User: The target is a DUF3791 domain-containing protein from the Terrabacteria group.

Target sequence: MEEKLDFLVYCIENYKNEKGLKGKETLEFFNRYRVFDYINASYEALHTTGREYIIEDLSIYINARQKVDSGIVQ

Starting nanobody, numbered sequentially: QLQLVESGGGLVQAGGSMRLSCAASGSISGYAFGWHRQAPGKQRELVAAVGIVAIEYDDSVKGRFTISRDNTKNTVYLQMNSLKVEDTAVYYCARIFYASRSDYSYWGQGTQVTVSS

Computed backbone of the complex, before any changes:
Amino acid sequence: MEEKLDFLVYCIENYKNEKGLKGKETLEFFNRYRVFDYINASYEALHTTGREYIIEDLSIYINARQKVDSGIVQ
Amino acid sequence: QLQLVESGGGLVQAGGSMRLSCAASGSISGYAFGWHRQAPGKQRELVAAVGIVAIEYDDSVKGRFTISRDNTKNTVYLQMNSLKVEDTAVYYCARIFYASRSDYSYWGQGTQVTVSS
Repeated sequence: MEEKLDFLVYCIENYKNEKGLKGKETLEFFNRYRVFDYINASYEALHTTGREYIIEDLSIYINARQKVDSGIVQ
Repeated sequence: QLQLVESGGGLVQAGGSMRLSCAASGSISGYAFGWHRQAPGKQRELVAAVGIVAIEYDDSVKGRFTISRDNTKNTVYLQMNSLKVEDTAVYYCARIFYASRSDYSYWGQGTQVTVSS
């Protein structure tokens, strides 16, 4: 749906800008950790909240996935 | 301002279980929270975090601890199972700010958890 796509773009842009990433890096990063699938599955809970709360939630999700993927316990 | 009060700590034998509660003075909807702990002589460390949907655990507690929240009761919980002596610490509940500096974190008084062998 157009609304979910707009929300995905919103999440990408805000996460990218907050973390100082480039667009290509962010897309590759989101694909690697299946962040688009997470955002889509969590749409109903996330799309009505503010920018800062969404970034906090995404950071929690991504941090958990980075620890598993790297094989480093941190 | 959102005030947080930890409770539920105490003395427990190794292998036992304990549930900590973090009661907030107002609505917790939208906020991310963490349970942290500080053992004597060590720095405070994040144990578990919960956002709107996302959950993260420190590897030392994965599979043993479960963080949860009840927005209708304005309370965040930490269920601790298979406790080890190494889990002995003061446990703190605090709001988490990933989008801003930690200078907006507000610490509760903490609750002591002591795990005996």

Model: All structures and binding outcomes here are computed predictions, not assay measurements.

User: The first mutant changes the binder's CDR1: G to Y at position 30 and Y to S at position 31. G30 grazes target Y53, while Y31 rests against it. Is predicted binding up, down, or flat?

Model: Up, by a lot, and both mutations carry forward. Y30 lies against target T49 and Y53, while S31 only brushes target Y53 and E56. Binder A32 gains contact with target E56, and binder V53 loses target S42. The aromatic ring may be better placed at 30, though neither mutation is tested alone.

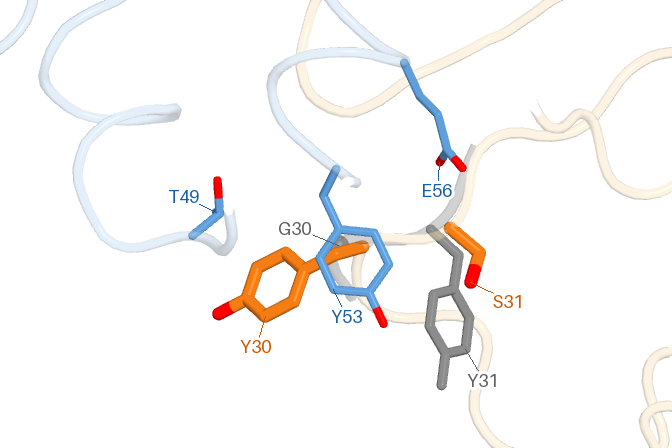
Binder G to Y at 30 and Y to S at 31, old side chains gray and new orange, with target T49, Y53 and E56 in blue. Throughout, dashed lines are the polar contacts of just the one model drawn; the text counts only contacts that most of the models share.

User: Binder V50, in CDR2, grazes target I60. In the model, does V to Y at position 50 tighten or loosen the complex?

Model: It loosens the modelled complex greatly, leaving no reliable pose. Tyrosine is probably too bulky here.

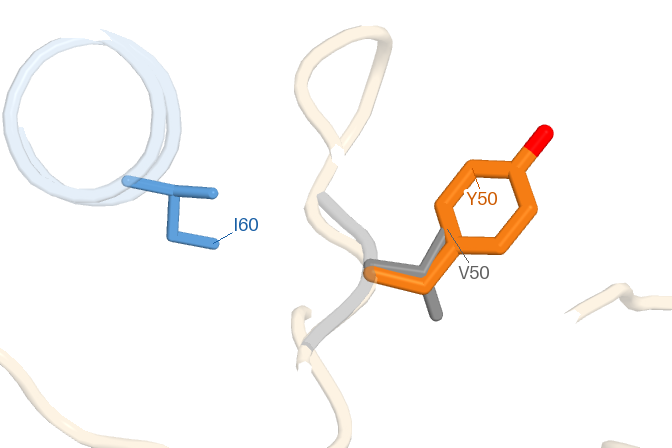
Binder V to Y at 50, with target I60.

User: Binder Y30 meets target T49 and Y53. Binder E56, in CDR2, touches target N63 and A64 and salt-bridges K67. With Y to G at position 30 and E to N at position 56, would predicted binding suffer?

Model: Yes, badly. The model cannot place this mutant confidently, plausibly because it lacks both a ring and a negative charge.

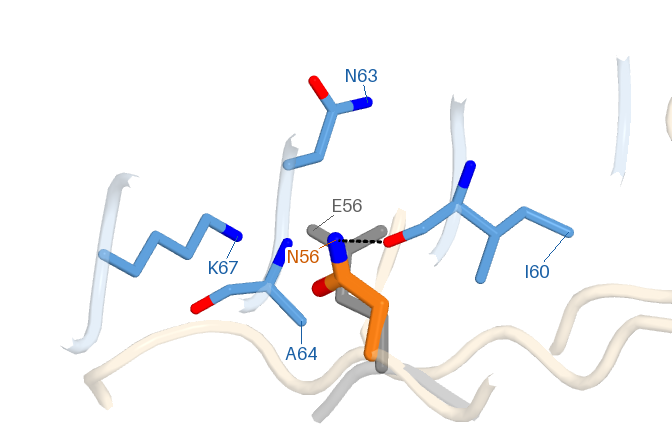
Binder E to N at 56, with target I60, N63, A64 and K67.

User: Binder A32, in CDR1, sits against target E56. Describe the change in predicted affinity from A to Y at position 32.

Model: It falls steeply, and no dependable pose emerges. A ring likely cannot fit where the methyl group sits.

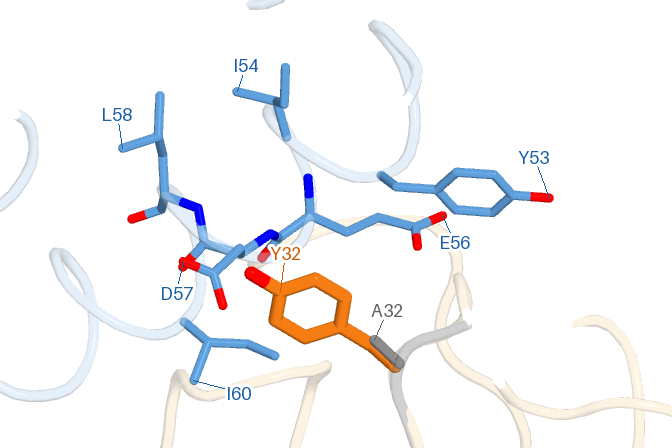
Binder A to Y at 32, overlaid on the earlier pose, with target Y53, E56 and D57.

User: Next come I to T at position 52, Y to W at 98, A to K at 99 and S to V at 100. In CDR2, binder I52 nestles among target A45, L46, T49, Y53 and D57. In CDR3, Y98 contacts target K19, E56, S59, I60 and N63, A99 skims target E18, E52, I55 and E56, and S100 hydrogen-bonds to target E18. Is this a tighter or looser predicted binder than the running best?

Model: Far looser, with its placement uncertain. Losing isoleucine's hydrophobic packing may contribute, but four simultaneous mutations obscure the cause.

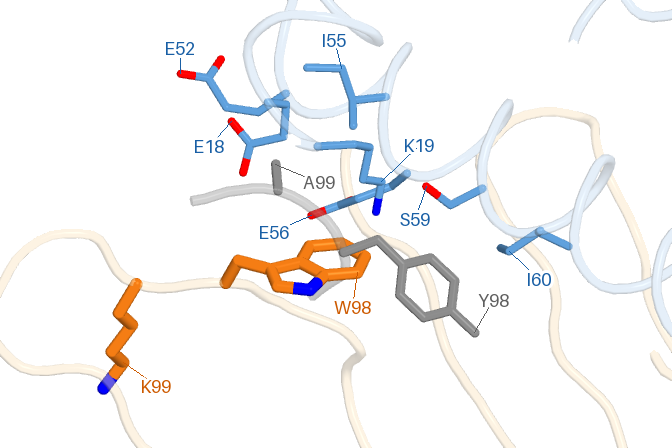
Binder Y to W at 98 and A to K at 99, overlaid on the earlier pose, with target E18, K19, E56 and I60.

User: Binder I52 occupies that patch around target L46, and binder E56 pairs with target K67. Does I to F at position 52 with E to S at position 56 strengthen or weaken the predicted complex?

Model: It weakens it severely, and the contacts are unresolved. Phenylalanine may crowd the patch, and serine cannot form a salt bridge.

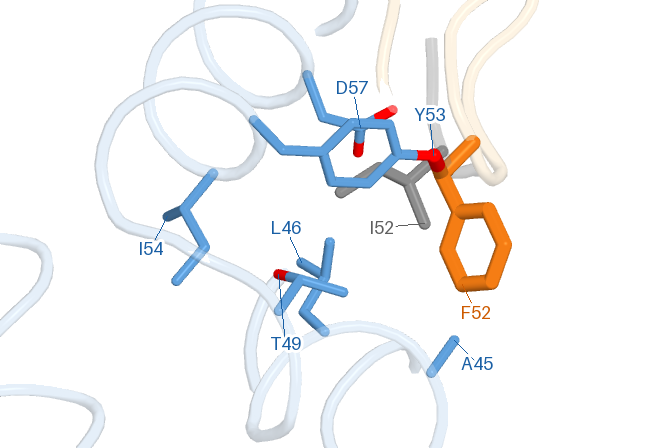
Binder I to F at 52, with target A45, L46, T49 and Y53.

User: Now take I to K at position 52, in the same patch, and R to Y at position 95, where the CDR3 arginine brushes target Y53 and E56. Is predicted binding up, down, or flat?

Model: Sharply down, without a trustworthy pose. Burying lysine's charge is probably costly, as may be removing a positive charge near target E56.

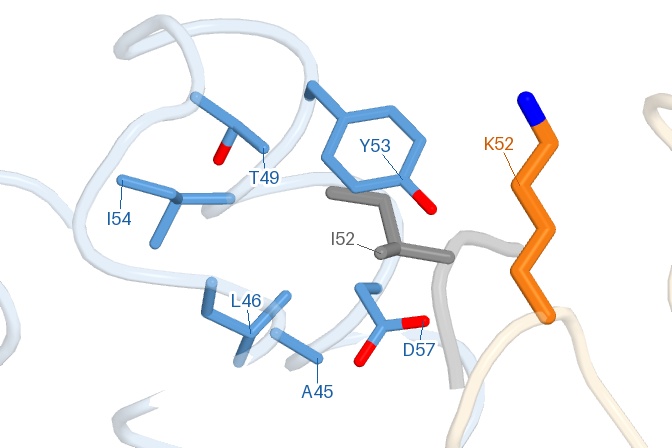
Binder I to K at 52, with target L46, Y53 and D57.

User: Another mutant has Y to G at position 30, V to Y at 53, E to Y at 56 and D to N at 58. Binder Y30 touches target T49 and Y53, and V53 touches target Y38 and D57. Binder E56 pairs with target K67, which binder D58 grazes. Does the modelled complex tighten or loosen?

Model: It loosens greatly, with no clear arrangement. The lost ring and acids could explain this, as could added bulk at 53.

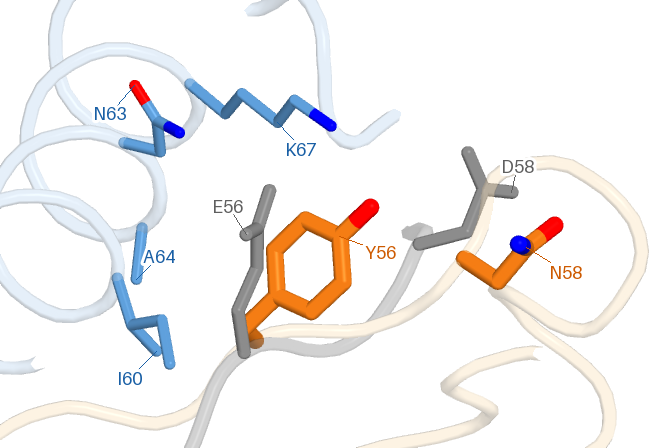
Binder E to Y at 56 and D to N at 58, with target N63, A64 and K67.

User: Binder A32 contacts target E56, and binder E56 pairs with target K67. Would predicted binding suffer from A to T at position 32 and E to M at position 56?

Model: Yes, heavily, and the model settles on no pose. Branched threonine may crowd its site, while methionine offers target K67 no charge.

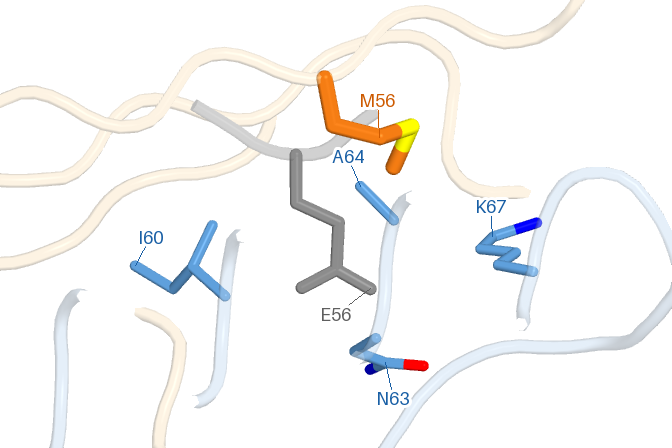
Binder E to M at 56, with target N63, A64 and K67.

User: Consider F to M at position 33, V to I at 50, E to D at 56 and A to Y at 99. Binder F33 has no steady target contact, V50 grazes target I60, E56 pairs with target K67, and A99 skims target E18, E52, I55 and E56. How does predicted affinity change?

Model: It rises, and this mutant becomes the running best. Binder D56 keeps the salt bridge and hydrogen-bonds to target N63. Y99 lies against target E18, E52 and E56, and binder A32 gains a backbone hydrogen bond to target E56. M33 and I50 engage no more than their predecessors. The shorter acid and added ring plausibly help, but their effects are not separated.

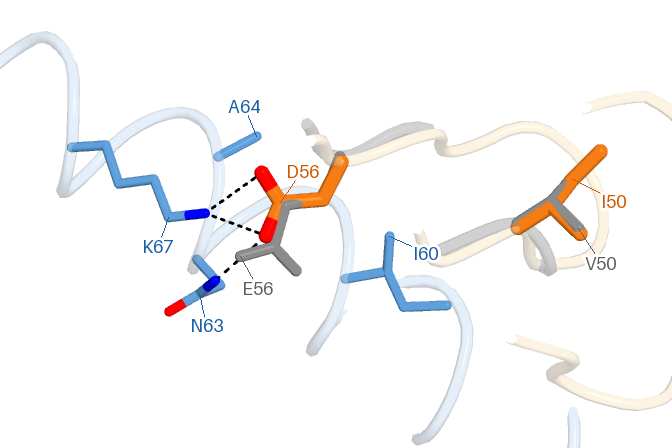
Binder E to D at 56 and V to I at 50, with target I60, N63 and K67.

User: Binder D56 now engages target N63, A64 and K67. Relative to the running best, is D to K at position 56 predicted to bind tighter or looser?

Model: Much looser, with no credible pose. Lysine likely repels target K67, which supports the need for an acid here.

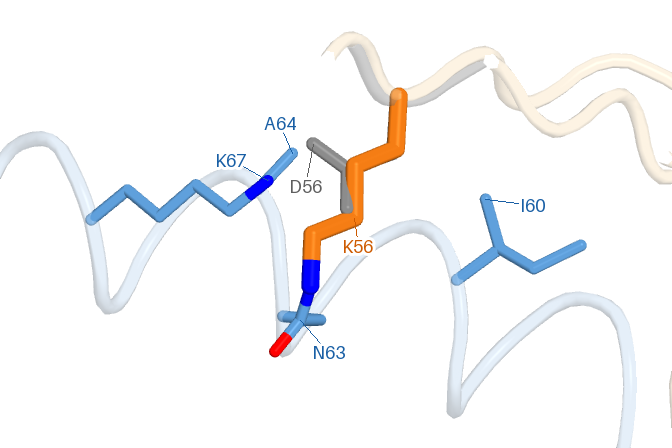
Binder D to K at 56, overlaid on the earlier pose, with target N63, A64 and K67.

User: Next are Y to W at position 30, A to V at 54, D to P at 56 and Y to D at 99. Binder A54, in CDR2, tucks against target D57, I60 and Y61, with backbone hydrogen bonds to Y38 and D57. Binder Y30 meets target T49 and Y53, D56 pairs with target K67, and Y99 meets target E18, E52 and E56. Does the predicted complex strengthen or weaken?

Model: It weakens greatly, and its geometry is uncertain. Possible causes include crowding at 54, the lost salt bridge, and repulsion between binder D99 and the target's glutamates.

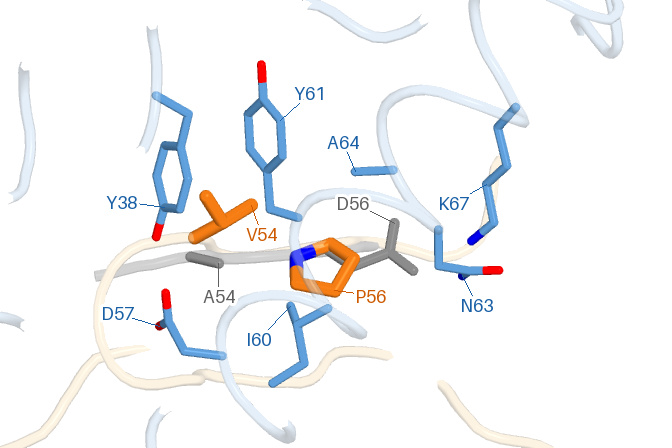
Binder A to V at 54 and D to P at 56, overlaid on the earlier pose, with target Y38, D57, Y61 and K67.

User: From those same contacts, take A to Y at position 54 and D to Y at position 56. Is predicted binding up, down, or flat?

Model: Far down, with no convincing placement. Tyrosine probably overfills alanine's niche, and the acid is again missing.

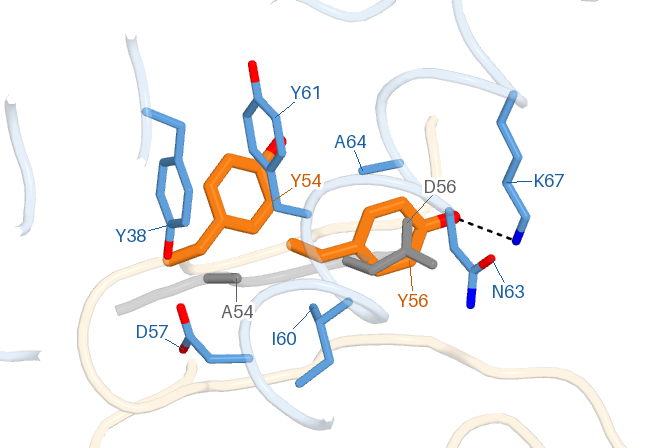
Binder A to Y at 54 and D to Y at 56, with target Y38, D57, Y61 and K67.

User: Binder I96, in CDR3, lightly touches target E56. Does I to M at position 96 tighten or loosen the modelled complex?

Model: It tightens it, and M96 joins the running best. Methionine still only brushes target E56, and binder S100 loses a hydrogen bond to target E18, so the contacts do not explain the gain.

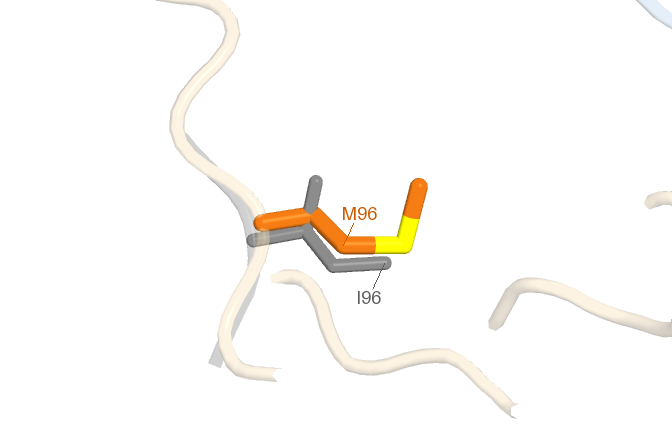
Binder I to M at 96, with no target residue near enough to draw.

User: Binder Y30 rests on target T49 and Y53. With Y to H at position 30, would predicted binding suffer?

Model: No, it holds about steady, and the running best keeps Y30. Histidine meets the same residues, suggesting that another flat ring can serve.

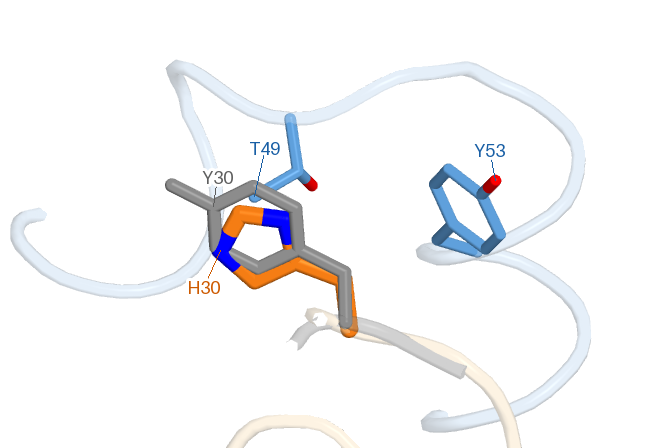
Binder Y to H at 30, with target T49 and Y53.

User: Binder I52 fills the patch around target L46, V53 leans on target Y38 and S42, and both make backbone hydrogen bonds to target D57. Is I to T at position 52 with V to Y at position 53 a tighter or looser predicted binder?

Model: Far looser, and no pose is dependable. Threonine may supply too little hydrophobic surface, or tyrosine too much bulk.

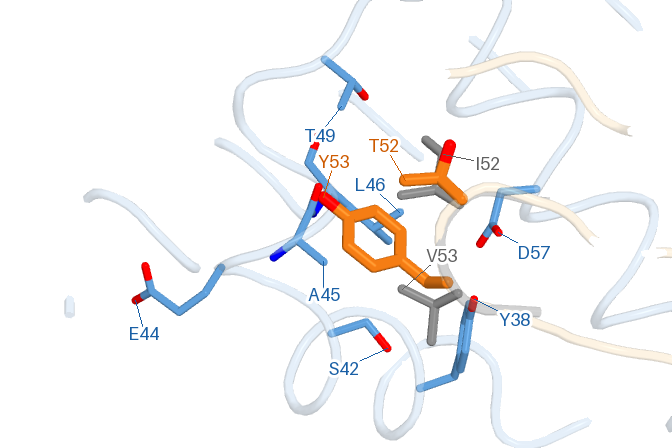
Binder I to T at 52 and V to Y at 53, overlaid on the earlier pose, with target Y38, S42, L46 and D57.

User: Binder Y30 and I52 both press on target T49 and Y53. Does Y to G at position 30 with I to A at position 52 strengthen or weaken the predicted complex?

Model: It weakens it greatly. G30 merely grazes target Y53, and A52 keeps only the backbone hydrogen bond to target D57. Packing also disappears between binder D56 and target K67, and between binder Y98 and target E56. The small replacements probably leave the patch underfilled.

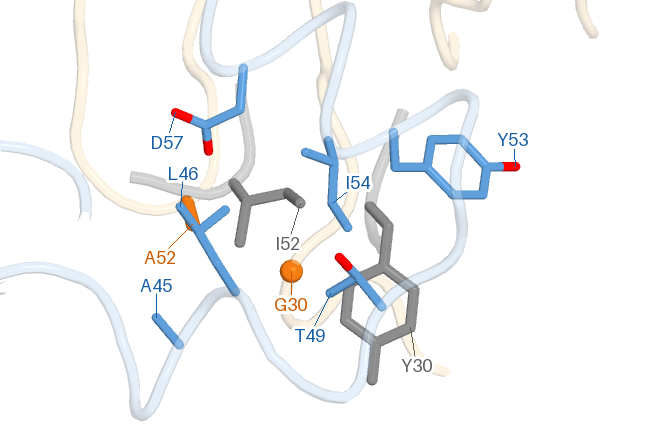
Binder I to A at 52 and Y to G at 30, with target L46, T49, Y53 and D57.

User: Binder I55, in CDR2, skims target I60 and A64. With I to Y at position 55, is predicted binding up, down, or flat?

Model: Steeply down, with no reliable pose. Those light contacts hardly explain it, though the ring might disturb the loop.

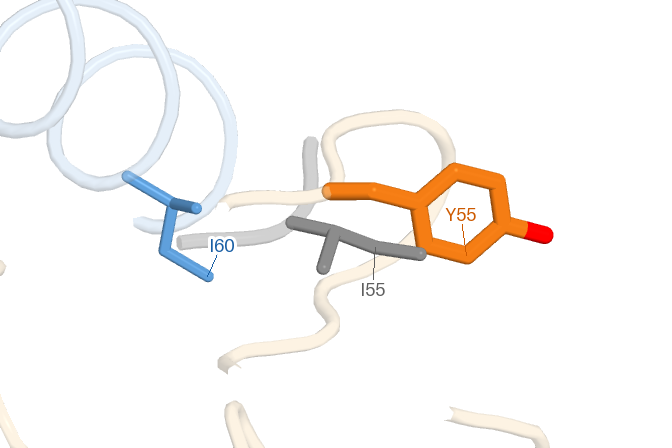
Binder I to Y at 55, with target I60.

User: Which design is best overall?

Model: The mutant carrying Y30, S31, M33, I50, D56, M96 and Y99. It is predicted to bind far better than the start, with moderate confidence in its interface.

Final sequence: QLQLVESGGGLVQAGGSMRLSCAASGSISYSAMGWHRQAPGKQRELVAAIGIVAIDYDDSVKGRFTISRDNTKNTVYLQMNSLKVEDTAVYYCARMFYYSRSDYSYWGQGTQVTVSS

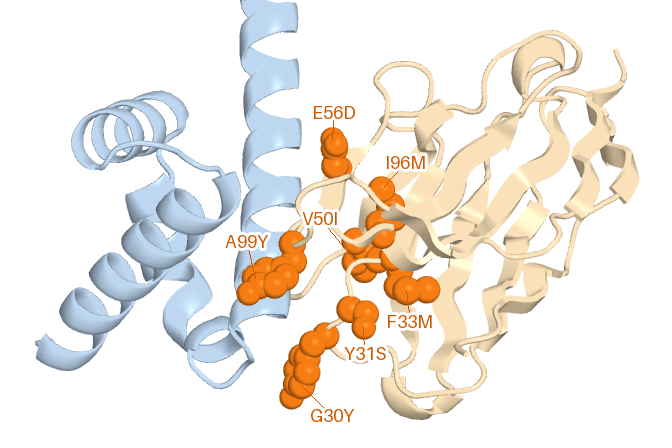
The final complex, target pale blue and binder pale orange, with side chains that differ from the start as orange spheres.

User: What does this target want from a binder?

Model: The predictions favor a compact CDR2: hydrophobic I52 against target A45, L46, T49 and Y53, then modestly sized V53 and A54, all making backbone hydrogen bonds to target D57. They also favor an acid at binder position 56 facing target K67, and a tyrosine or histidine ring at 30 over target T49 and Y53.

In the best design's CDR3, R95 pairs with target E56, Y98 covers target S59 and I60, and Y99 meets target E18, though none is tested alone.

The predictions argue against tyrosine at binder positions 32, 50 or 55 and lysine at 56. On the less direct evidence of combined mutations, they also discourage replacing I52, enlarging 53 or 54, and removing the ring at 30.